The target is a plasmid stabilization system protein from Pseudomonadota.

Target sequence: MKVILLEPALHELTEARDYYLKQASARIAAAFVEQFESTAALILAHPKLGKPVSSRVRAMPISRFPYSVIYRITPDAIIVLAIAHQRRRPTYWVQRR

Starting binder sequence: MRTREERRRYRRALREYRRAQRRIERMLERYRRNGEPIDASEFVRLLRIQMLAQAALEELARQ

All structures and outcomes here are computed predictions, not measurements, and real binding may differ.

Q: What happens when the binder takes P to L at loop position 37 and F to M at position 43, in its second helix?

A: Predicted binding is weaker, so the start remains the parent sequence. L37 rests on target I4 as proline does, but M43 loses the ring's contact with target L13. Thinner hydrophobic cover may be the cost.

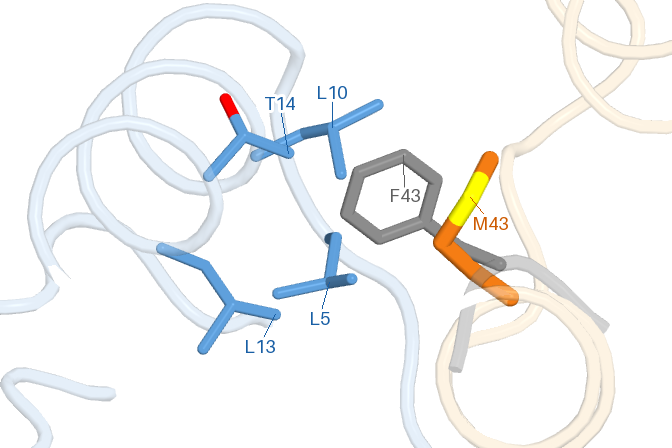
F to M at position 43, with the old side chain gray, the new orange, and target L5, L10, L13 and T14 blue. Here and below, any dashes link polar atoms that lie close in one sampled model; the discussion ignores those that don't recur across predictions.

Q: What about L to I at position 28, in the first helix, with R to Q at 48 and Q to W at 50, in the second?

A: This step comes out behind in the prediction. I28 loses target E7, Q48 gives up salt bridges to target E34 and E37, and W50 drops the hydrogen bond to target R17. Any of these could matter.

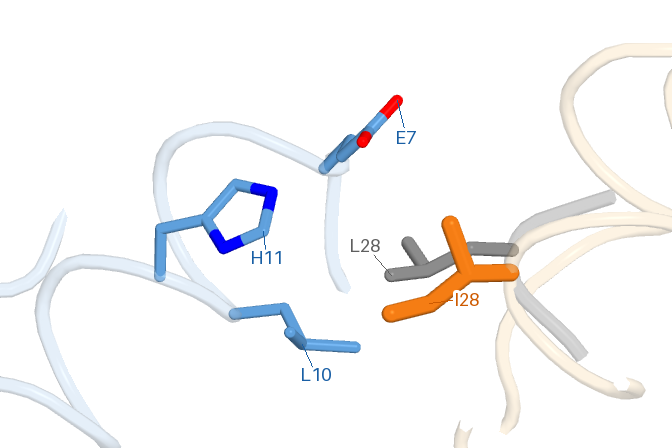
L to I at position 28, beside target E7, L10 and H11.

Q: How do I to V at loop position 38 and F to L at position 43 fare?

A: They weaken predicted binding. Both smaller side chains keep target L10 but stop packing against target L5, which suggests that this patch needs their lost bulk.

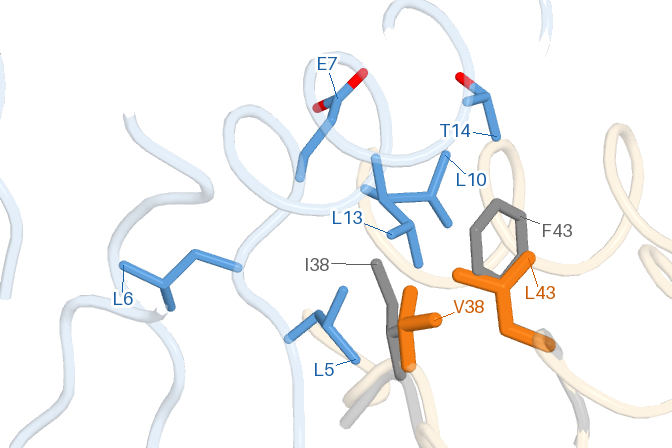
I to V at position 38 and F to L at 43, near target L5, L10 and L13.

Q: What follows from A to S at position 40 and Q to A at position 54, both in the second helix?

A: The pair comes out ahead in the prediction and enters the parent sequence. The binder shifts, and S40 hydrogen-bonds to the backbone of target L5, replacing alanine's backbone bond to target V3. Target E7 trades a salt bridge with binder R32 for a hydrogen bond with Y31. Position 54 only grazes the target either way.

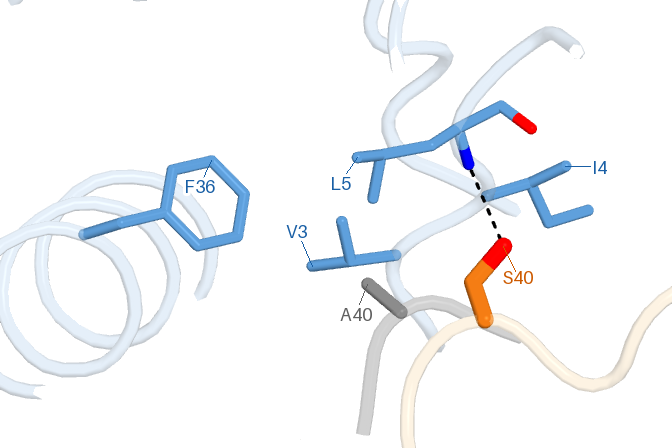
A to S at position 40, with target V3, I4, L5 and F36.

Q: And the reversal alone, S to A at position 40?

A: Predicted binding weakens. Backbone pairing with target V3 returns, but serine's bond to target L5 goes, as does binder Y31's to target E7. Serine appears to support the shifted arrangement, and it stays.

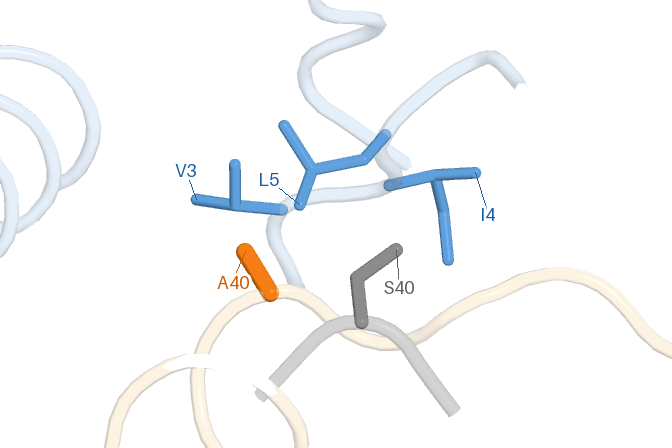
S to A at position 40, beside target V3, I4 and L5.

Q: What does F to Y at position 43 do?

A: It strengthens predicted binding and is carried forward. The ring still lies against target L10, while the added hydroxyl hydrogen-bonds to target T14, the likely source of the gain. Binder L47 also reaches that threonine.

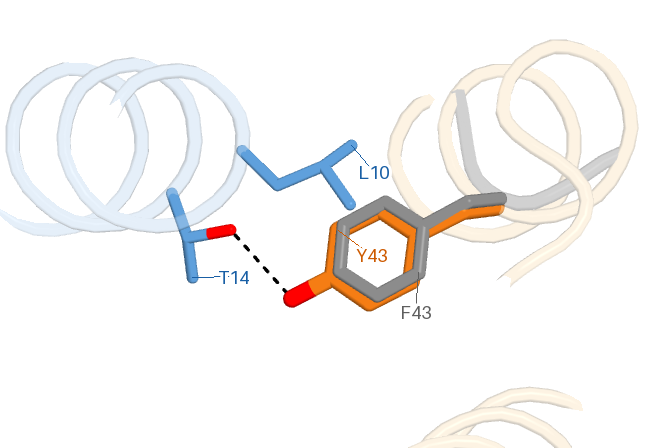
F to Y at position 43, with target L10 and T14.

Q: Midway along the second helix, what comes of L to E at position 47 and M to L at position 51?

A: The design falls far behind in the prediction. E47 forms a salt bridge with target R17 but abandons leucine's contacts with target L13, T14 and V33, while L51 keeps methionine's partners. Charge probably suits this greasy spot poorly, though either substitution may contribute.

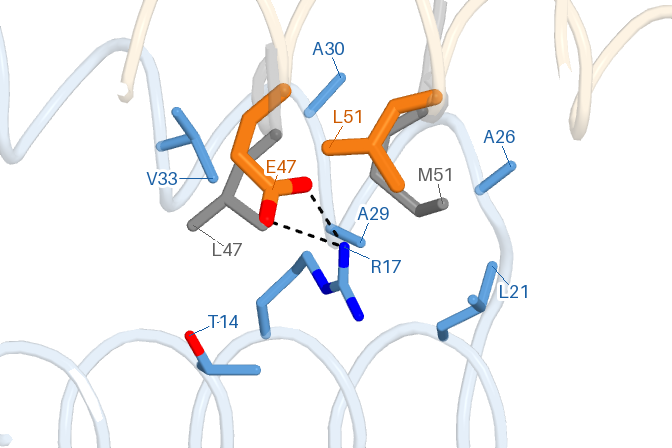
L to E at position 47 and M to L at 51, near target T14, R17, L21 and V33.

Q: Suppose the same helix takes R to Q at position 48 and E to L at position 58?

A: Predicted binding is much weaker, and the binder moves. Neutral Q48 cannot keep the salt bridge to target E37. L58 touches target L21 but cannot replace glutamate's hydrogen bond to the backbone of target A26. These polar links may help position the helix.

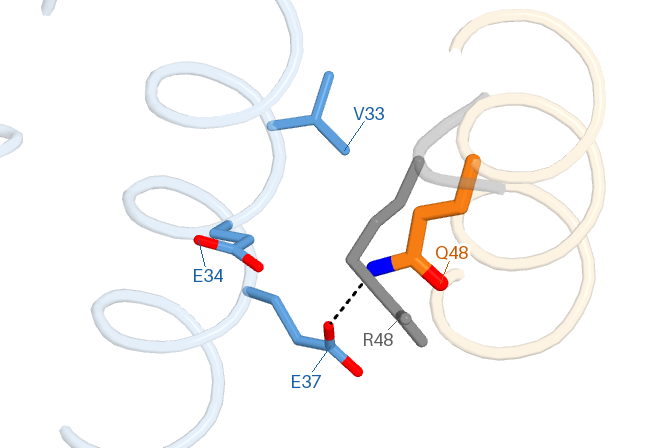
R to Q at position 48, facing target V33, E34 and E37.

Q: How does L to F at position 47 turn out?

A: It lands far behind in the prediction. No reliable placement of the binder emerges, so contacts cannot explain the result. The rigid ring may fit poorly where leucine sits between target L13 and V33.

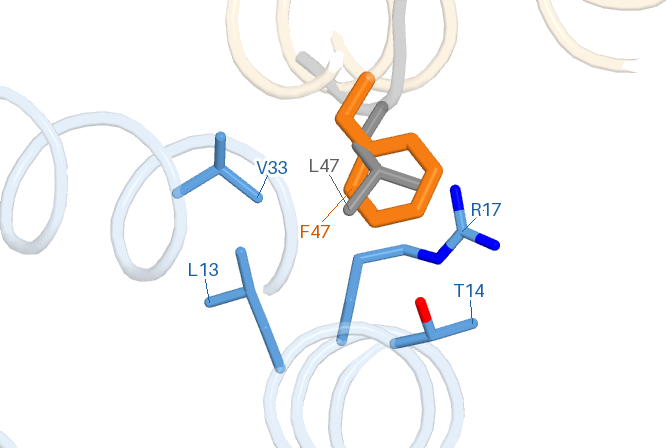
L to F at position 47, with target L13, T14, R17 and V33.

Q: What is the effect of S to G at position 40 with R to Y at position 48?

A: Binding is predicted to be weaker. G40 has no lasting hold on the target, and Y48 lies across target A30, V33 and E34 without the salt bridge to E37. Either lost anchor could be responsible.

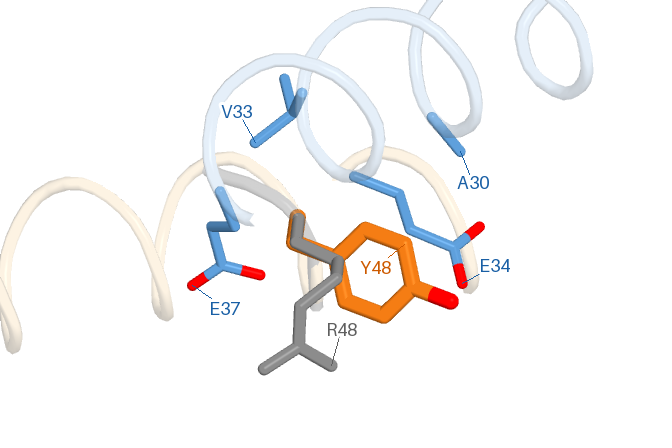
R to Y at position 48, near target A30, V33, E34 and E37.

Q: What about S to A at position 40 with Q to A at position 50?

A: This step comes out far behind in the prediction, with no dependable bound arrangement to inspect. Alanines cannot make the parent sequence's side-chain hydrogen bonds to target L5 and R17, which is one possible reason.

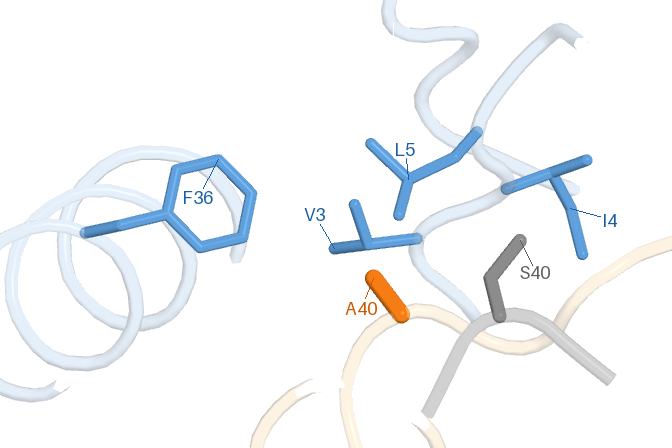
S to A at position 40, with target V3, I4, L5 and F36.

Q: Where do S to T at position 40 and M to L at position 51 lead?

A: To much weaker predicted binding. T40 hydrogen-bonds to the target backbone at V3 and L5, and L51 keeps methionine's contacts, so the local picture explains little. Binder V44 and L47 both lose target L13, however, hinting that the branched replacements disturb how the helix sits.

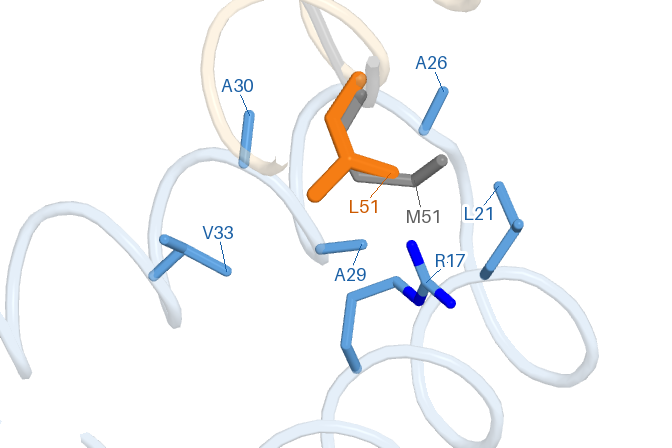
M to L at position 51, among target R17, L21, A29, A30 and V33.

Q: What happens with S to A at position 40, V to G at position 44 and L to Y at position 52, all in the second helix?

A: Together they come out ahead in the prediction and give the new parent sequence. A40 pairs with the backbone of target V3 and touches target F36, while binder I38 bonds to the backbone of target L5. Y52 keeps leucine's contact with target A30 and adds a hydrogen bond to target E34. G44 surrenders valine's packing on target L13, F36 and E37, perhaps letting the helix settle differently. Alanine at 40 loses in earlier steps, so its value seems to depend on its neighbours, and no substitution earns the credit alone.

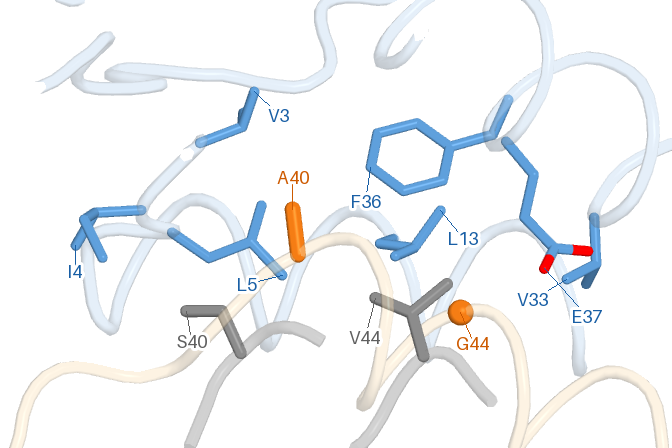
S to A at position 40 and V to G at 44, near target V3, L5, L13, F36 and E37.

Q: How about E to R at position 29 and Y to S at 31, in the first helix, with D to T at loop position 39?

A: Predicted binding is about the same, and the parent sequence stays. Position 29 has no stable contact either way, S31 loses tyrosine's contact with target E7, and T39 leans on target K2. These positions seem peripheral, unless their effects cancel.

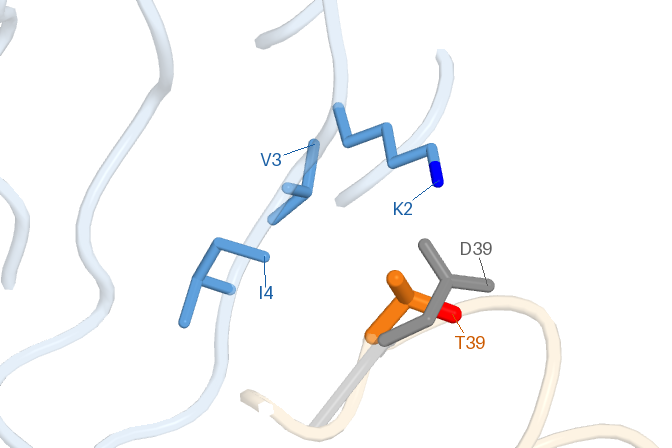
D to T at position 39, beside target K2, V3 and I4.

Q: What does M to E at position 51 bring?

A: Far weaker predicted binding. E51 gains a salt bridge to target R17 but loses target L21, and binder Y52's hydrogen bond to target E34 disappears. Burying a carboxylate against target A29, A30 and V33 probably costs more than the bridge repays.

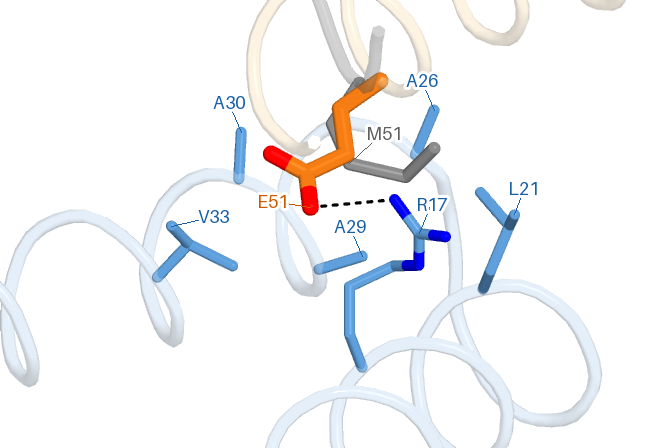
M to E at position 51, among target R17, L21, A29, A30 and V33.

Q: And L to Y at position 47?

A: The prediction puts it far behind. Y47 hydrogen-bonds to target T14 and touches target R17, but lets go of target L13. As with phenylalanine, a ring seems a poor match for the space leucine fills.

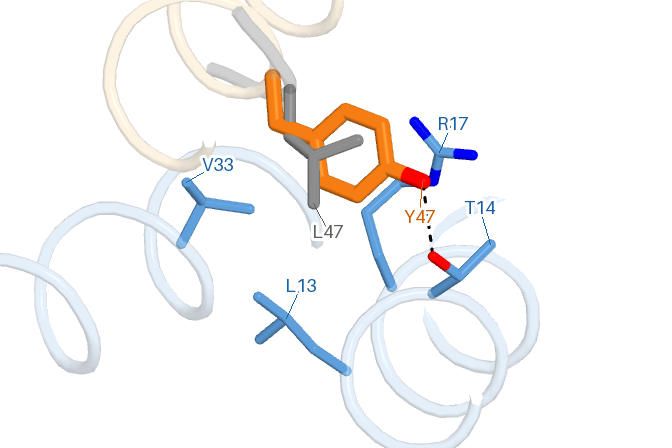
L to Y at position 47, with target L13, T14, R17 and V33.

Q: What does L to M at position 28 change?

A: The design comes out about level in the prediction, and leucine is kept. Both side chains rest on target L10, apparently serving equally well.

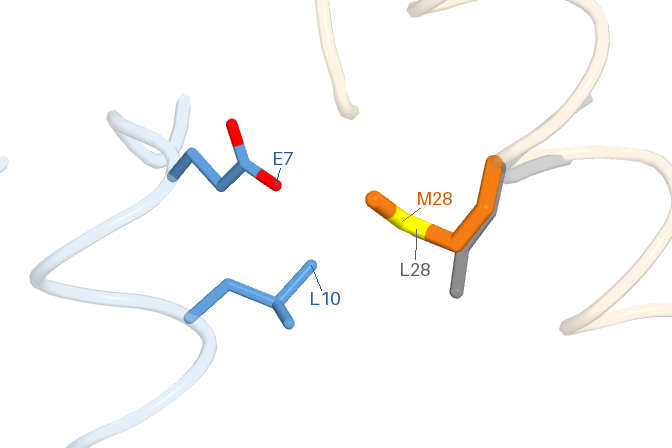
L to M at position 28, beside target E7 and L10.

The best design overall comes out far ahead of the start in the prediction, with a confidently modelled interface. It carries F to Y at position 43, V to G at 44, L to Y at 52 and Q to A at 54, with position 40 back at alanine.

Final sequence: MRTREERRRYRRALREYRRAQRRIERMLERYRRNGEPIDASEYGRLLRIQMYAAAALEELARQ

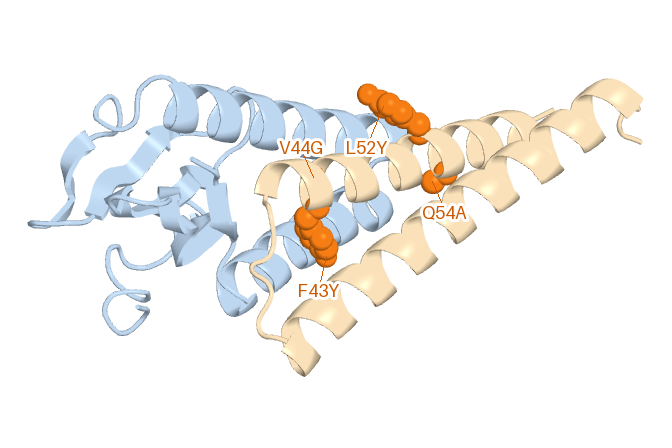
The final complex, with the target pale blue, the binder pale orange, and side chains that differ from the start as orange spheres.

The predictions favor a binder whose I38 and A40 pair with the backbone of the target's strand while its second helix covers the neighbouring hydrophobic surface. Along that helix, they prefer tyrosine at 43 for target L10 and T14, leucine at 47 between target L13 and V33, and methionine at 51 against target L21, A29 and A30. Alanine at 40 is favored together with G44 and Y52; without them, serine does better. At the rim, the favored design keeps polar links from binder R48, Q50, Y52 and E58 to target E37, R17, E34 and A26 respectively, though none is tested alone.

The predictions argue against aromatic rings at 47 and glutamate at 51. Less directly, from combined substitutions, they disfavor glutamate at 47, leucine at 51, losing the ring at 43 and replacing R48. At the hydrophobic centre, a new salt bridge or hydrogen bond is not expected to make up for lost packing.